# Fitting a minibinder to an Aha1-like protein

A tryptophan on one of the target's helices lies among other aromatic rings, not far from a lysine-rich loop. The target is an Activator of Hsp90 ATPase homologue 1/2-like C-terminal domain-containing protein from the Terrabacteria group. All structures and effects here come from prediction, and real binding may differ.

Target sequence: MAADRVEREVLIEAPIEVVWAVITEPEHVKQWFADEAEIELRPGGRGELTFAGKATKKPIAVPIRIEAVEPPRRLAYRWMLPAGEEPRPGNSILVEFILAQEGENTRLQVVESGLQRMPWSDSEKQSYSADHADGWATHVESLRKYAPGVQASALS

Starting binder, 73 residues: MSEREREIARKKKRLYEIIDELLEEYLEEVERDQKAFAMIASVNFAGDVAESALDTYLKIAEEFLEKVEEAER

Computed backbone of the complex, before any changes:
Amino acid sequence: MAADRVEREVLIEAPIEVVWAVITEPEHVKQWFADEAEIELRPGGRGELTFAGKATKKPIAVPIRIEAVEPPRRLAYRWMLPAGEEPRPGNSILVEFILAQEGENTRLQVVESGLQRMPWSDSEKQSYSADHADGWATHVESLRKYAPGVQASALS
Amino acid sequence: MSEREREIARKKKRLYEIIDELLEEYLEEVERDQKAFAMIASVNFAGDVAESALDTYLKIAEEFLEKVEEAER
């Protein structure tokens, strides 16, 4: 049985306001996460993250719905959205970015949850969980490497 | 790379080409099926072509071909 959560935690050598900008501003998100990004940064806001295929020629544009914007500590959105329905627990997957200041650095936790309630087979849930564990490990490491080089213009 | 590994790589490439053709033909159907979309998106999200990725594409292609054949009867 697949786990309900996929989690990754990292210490990022950058101030929390810098890490917040990096995860919320599309021009930064395109550097560590998605090949294209659009984000209406407000509760209920719509967005889209595009991931290029490596084996196939078709990039996949993934719609998101912003659930929470709590600067600088928490960003949450849902993805794998239901067609023709409002996203909620049980019909979509929740992604949370949780930030905590740790001295001059930022502790980031990414949590993806809600998999067990999806109306998918056990093998489909296992494949999703395995892909996303690998994907988050890769993307969170890219974020850790990218963020320290970003200047925090909002702090001045 | 051994000759066996090259042959496997060639066969995988051909399978992905066939999957691309099916996806282009049935893209609207894939986009309306939340599960199929999520599985394909997850492969792209992971950023790598693994054995599990190919199995995912093949299962989805089979399911869509079966749905099309049933609808045409």

Each round alters the parent, meaning the best design so far.

## Round 1: positions 16 and 42

Phenylalanine goes in place of Tyr16, which touches target Ala55, and proline in place of Ser42, which hydrogen-bonds to target His132. The way I read the prediction, the pair is a large loss for binding. No reliable binding pose emerges. Proline probably disrupts the binder's second helix, though neither replacement is tested alone.

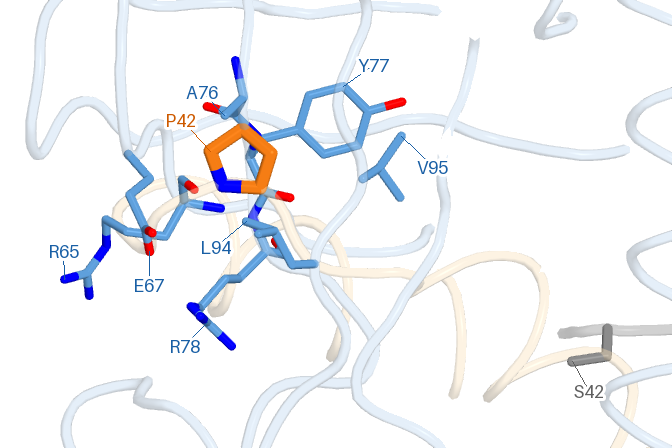
Proline in place of Ser42, overlaid on the parent's pose near target Arg65, Tyr77 and Arg78, with the old side chain gray, the new orange and target residues blue. These views use one predicted model apiece and draw its polar contacts as dashes; a bond that most other predictions lack is treated as absent in the text.

## Round 2: positions 34 and 44

Methionine replaces Gln34, which hydrogen-bonds to the target backbone at Met80 and Asn91. Glutamine replaces Asn44, which does likewise at Phe51 and Lys58. This variant may well bind far less tightly than the parent. The model cannot place it with confidence. Methionine cannot reproduce the amide's hydrogen bonds, but either change could be responsible.

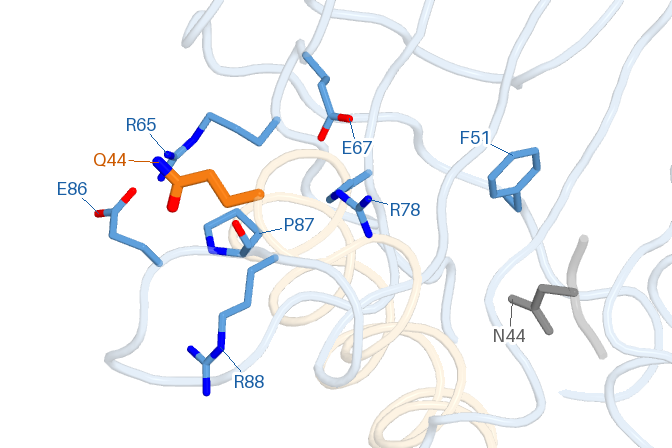
Glutamine in place of Asn44, overlaid on the parent's pose near target Phe51, Arg65 and Arg78.

## Round 3: position 45

Asparagine stands in for Phe45, which nestles among target Phe33, Phe51, Trp79, His132, Gly135, Trp136 and His139. The mutant is expected to bind much less avidly. Its placement becomes uncertain, presumably because a small polar amide cannot fill this aromatic pocket.

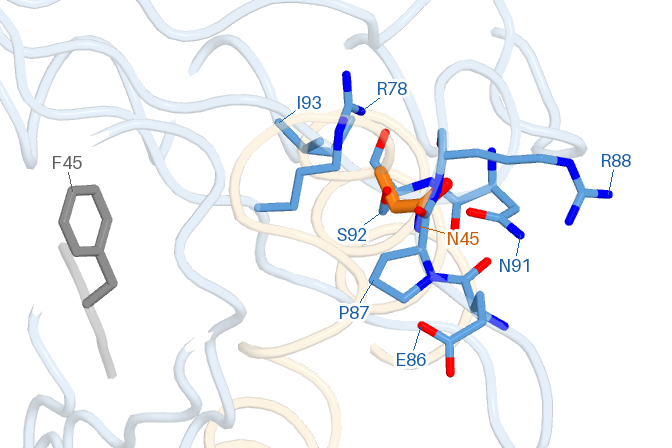
Asparagine in place of Phe45, overlaid on the parent's pose near target Arg78, Asn91 and Ile93.

## Round 4: positions 37 and 44

Tyrosine replaces Phe37, which lies against target Ile60, Val62 and Pro63. Isoleucine replaces Asn44, which supplements its hydrogen bonds by touching target Phe51, Ala52 and Ile60. The predicted effect is strongly affinity-enhancing, and this becomes the parent.

Tyr37 adds a hydrogen bond to the backbone of target Ala61, while Ile44 rests on Phe51 and Ile60. Binder Glu24 gains a salt bridge to target Lys58, and binder Met39 loses its contacts. A nonpolar side chain plausibly suits the greasy patch under position 44, although this round cannot divide the credit.

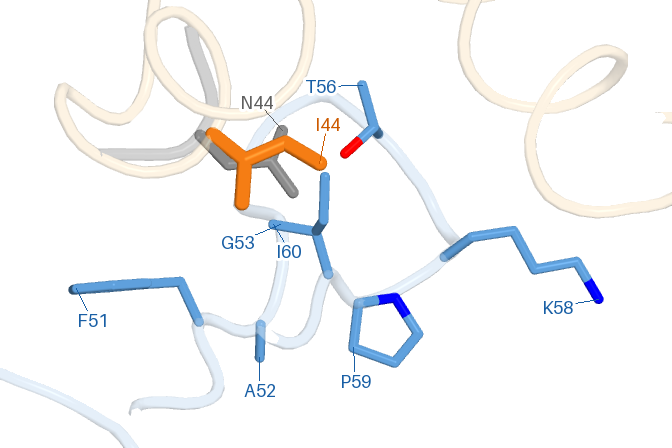
Isoleucine in place of Asn44, with target Phe51, Lys58 and Ile60.

## Round 5: position 56

Valine replaces the binder's Thr56, which touches target Ser123, Glu124 and Ser127. Modelled binding is essentially no different, so the parent stays. Valine has a similar shape and keeps all these neighbours, suggesting that the hydroxyl contributes little.

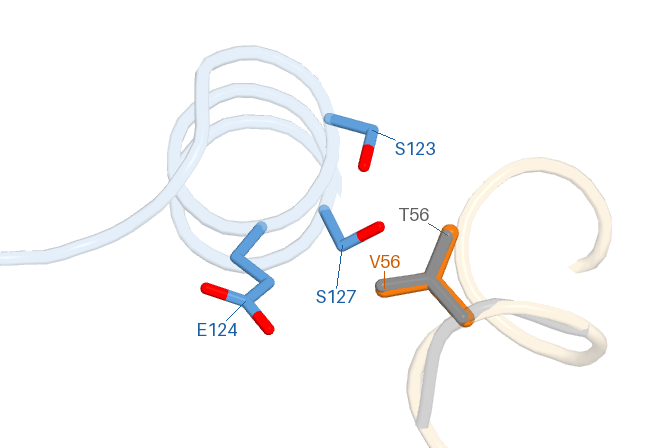
Valine in place of binder Thr56, with target Ser123, Glu124 and Ser127.

## Round 6: position 53

Lysine replaces Ala53, which sits against target Ser127. On this prediction, binding would be much weaker. Lysine also reaches target Ala130, but binder Ala50 loses that contact, and binder Thr56 leaves target Ser123 and Ser127. The longer side chain may unsettle the close fit between helices.

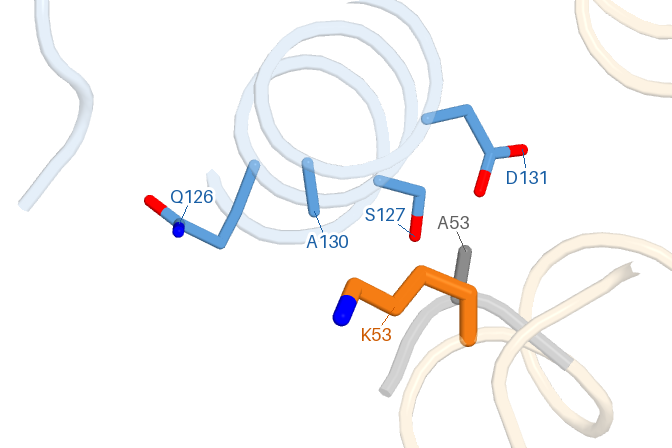
Lysine in place of Ala53, with target Ser127, Ala130 and Asp131.

## Round 7: position 57

Aspartate replaces Tyr57, which touches target Ser127 and Asp131 and hydrogen-bonds to the backbone of Tyr128. As I read the model, this is a gain for binding, and it is carried forward. The contacts do not explain it: Asp57 gives up those interactions and puts a negative charge near the target's equally negative Asp131.

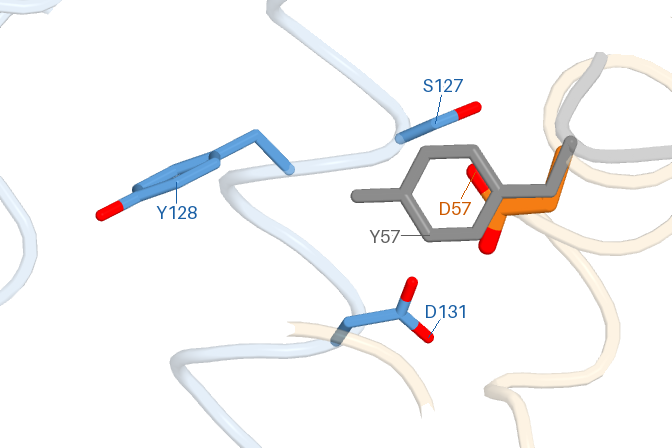
Aspartate in place of Tyr57, with target Ser127, Tyr128 and Asp131.

## Round 8: positions 37 and 50

Glutamate replaces Tyr37, which contacts target Ile60, Ala61 and Pro63. Valine replaces Ala50, which touches target Ala130 and hydrogen-bonds through its backbone to Asp131. The variant is predicted to bind far less tightly. Glu37 only grazes Ile60, and Val50 makes no lasting contact. A charge on a nonpolar strand and extra bulk in the binder's loop are both plausible causes.

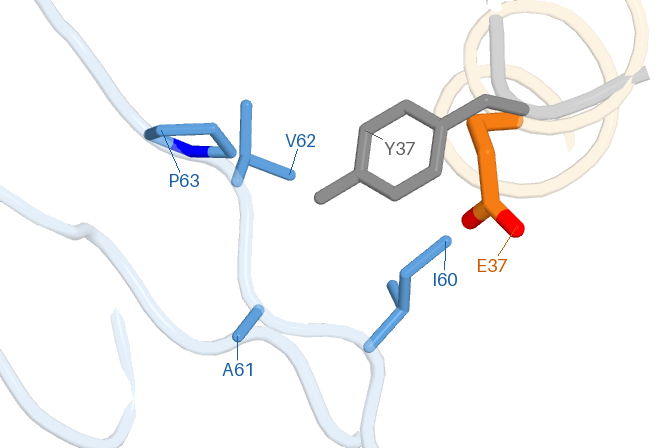
Glutamate in place of Tyr37, with target Ile60, Val62 and Pro63.

## Round 9: positions 45 and 53

Leucine replaces Phe45 in the aromatic pocket, and aspartate replaces Ala53 beside target Ser127. The model expects this mutant to bind less avidly. Leucine reaches only target Phe51, Trp79 and His132, while Asp53 brings another negative charge near Asp131. Binder Ala50 also loses its hydrogen bond. An underfilled pocket, charge repulsion or both could be at work.

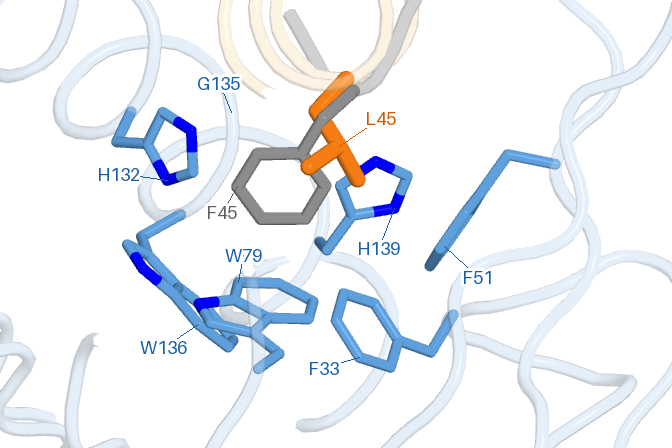
Leucine in place of Phe45, with target Phe33, Phe51, Trp79 and Trp136.

## Round 10: positions 45 and 50

Glutamates go in place of both Phe45, in the pocket, and Ala50, beside target Ala130 and Asp131. The computed verdict is affinity-reducing. Glu45 hydrogen-bonds to target His139 and touches Phe51 but abandons the rest of the pocket, and Glu50 approaches the like-charged target Asp134. Lost aromatic packing is again a likely contributor, though the effects cannot be separated.

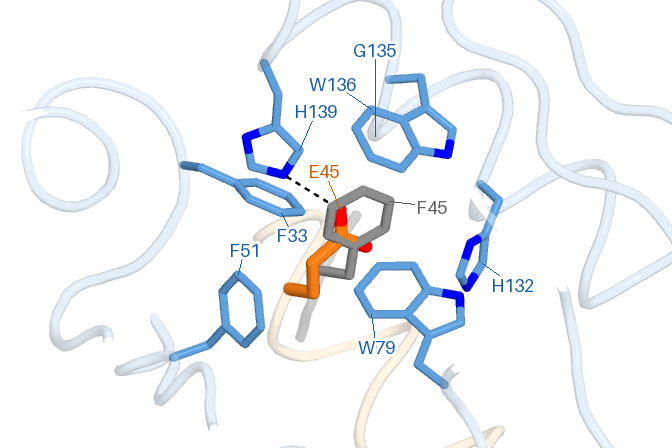
Glutamate in place of Phe45, with target Phe51, Trp136 and His139.

## Round 11: position 37

Phenylalanine returns in place of Tyr37, which touches target Ile60 and Pro63 and hydrogen-bonds to Ala61. Predicted binding hardly changes, and tyrosine stays. The ring loses that bond but adds contact with target Val62 and Met80. Since either ring serves, Ile44 probably supplies most of the gain in round 4.

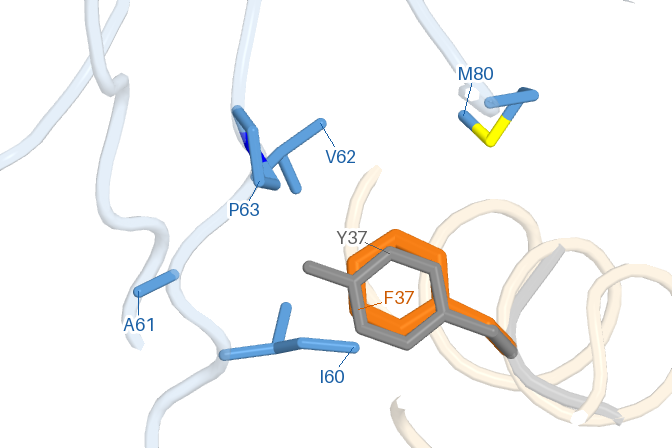
Phenylalanine in place of Tyr37, with target Ile60, Val62, Pro63 and Met80.

## Round 12: positions 20 and 44

Asparagine replaces Asp20, which hydrogen-bonds to the target backbone at Lys57 and Lys58. Valine replaces Ile44, which lies on target Phe51 and Ile60. On this prediction, binding would be about the same, so neither is kept. Asn20 bonds to the backbone of target Ala55 and Lys57, and valine preserves both nonpolar contacts, apparently enough despite some lost packing from the binder's first helix.

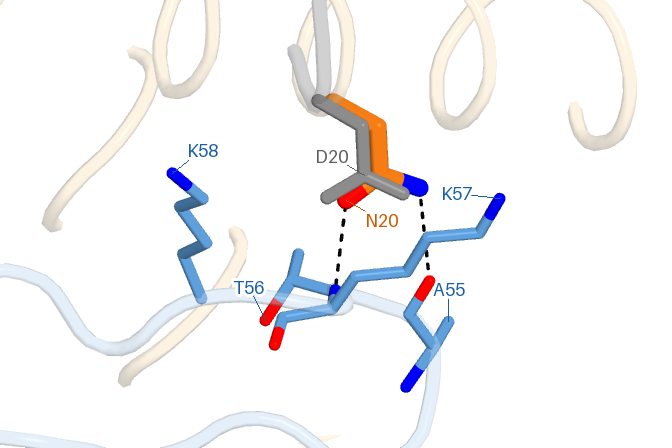
Asparagine in place of Asp20, with target Ala55, Thr56, Lys57 and Lys58.

## Round 13: positions 20 and 34

Tyrosine replaces Asp20 at the target's lysine-rich loop. Histidine replaces Gln34, which touches target Trp120 and hydrogen-bonds to Met80 and Asn91. To my eye, the modelled pair is a non-event for binding, and the parent stands. Tyr20 leans on target Lys57 and Lys58, while His34 keeps the Met80 bond and touches Pro82 and Asn91. New packing may offset the lost hydrogen bonds.

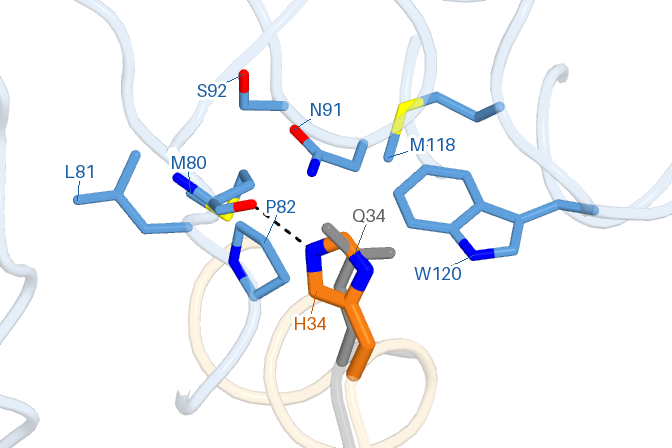
Histidine in place of Gln34, with target Met80, Pro82, Asn91 and Trp120.

## Round 14: positions 42 and 45

Leucine replaces Ser42, which touches target Asp131 and hydrogen-bonds to His132, and tyrosine replaces Phe45 in the pocket. This variant may well bind far less tightly than the parent. No dependable pose is found. Both side chains grow, so crowding at either position is a reasonable guess.

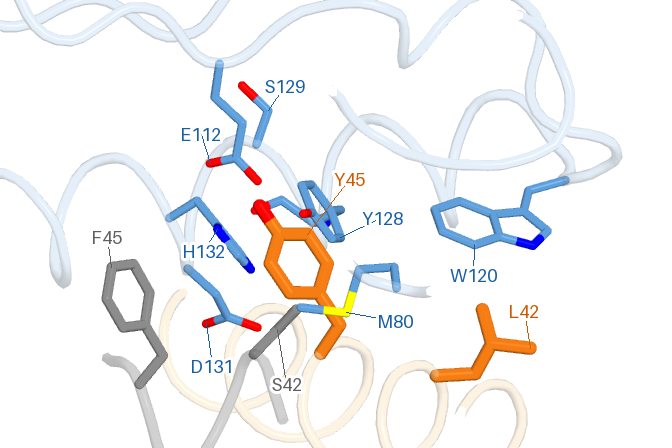
Tyrosine in place of Phe45 and leucine in place of Ser42, overlaid on the parent's pose near target Tyr128, Asp131 and His132.

## Round 15: position 35

Isoleucine replaces Lys35, which touches target Trp120 and forms a salt bridge with Glu124. The mutant is expected to bind much as the parent does, and is set aside. Isoleucine still touches both residues, and new hydrogen bonds appear elsewhere, so the salt bridge seems dispensable.

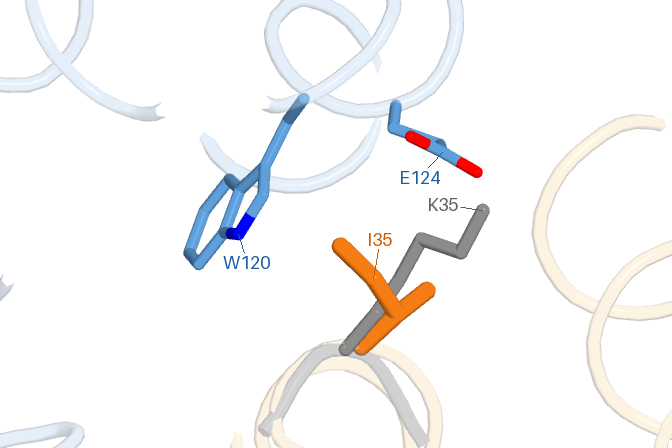
Isoleucine in place of Lys35, with target Trp120 and Glu124.

## Round 16: position 56

Valine again replaces binder Thr56 against target Ser123, Glu124 and Ser127, now with Asp57 alongside. The prediction is affinity-neutral, and threonine remains. The local contacts persist, so shape again appears sufficient. Binder Phe45 loses its backbone hydrogen bond to target His139 at no evident cost.

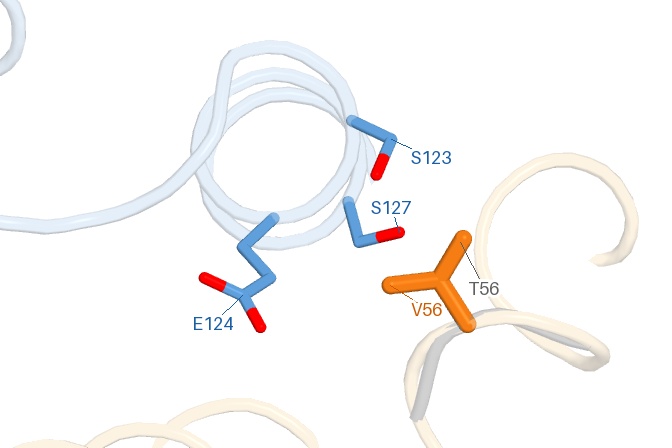
Valine in place of binder Thr56, with target Ser123, Glu124 and Ser127.

## Round 17: positions 37 and 46

Phenylalanine replaces Tyr37 on the target's Ile60 strand, and serine replaces Ala46, which touches target Asp131. Adding both should leave modelled binding about the same, so the parent is retained. Phe37 again reaches target Val62 and Met80, and Ser46 still touches Asp131. Both replacements seem conservative enough to preserve the fit.

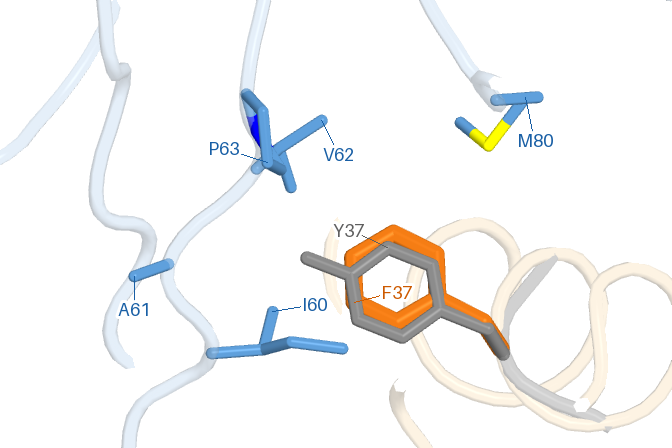
Phenylalanine in place of Tyr37, with target Ile60, Val62, Pro63 and Met80.

## The resulting design

The best design comes from round 7 and carries Tyr37, Ile44 and Asp57. It is predicted to bind far better than the start, with a confidently modelled interface.

Final sequence: MSEREREIARKKKRLYEIIDELLEEYLEEVERDQKAYAMIASVIFAGDVAESALDTDLKIAEEFLEKVEEAER

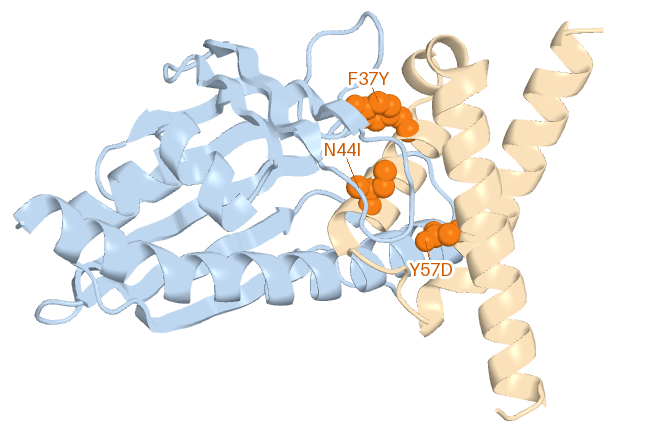
The final complex, with the target pale blue, the binder pale orange and side chains that differ from the start as orange spheres.

## What this target wants

The predictions favor an interface built on the binder's second helix: phenylalanine at 45 in the aromatic pocket, isoleucine or valine at 44 over target Phe51 and Ile60, and tyrosine or phenylalanine at 37. They also prefer aspartate to tyrosine at 57, for reasons that remain unclear.

Binder positions 20, 35, 46 and 56 tolerate the replacements tried, and 34 accepts histidine. The predictions argue against giving up the ring at 45 or putting lysine at 53. On the less certain evidence of paired replacements, they favor keeping Ser42 and Ala50 and avoiding acidic side chains at 37, 50 and 53.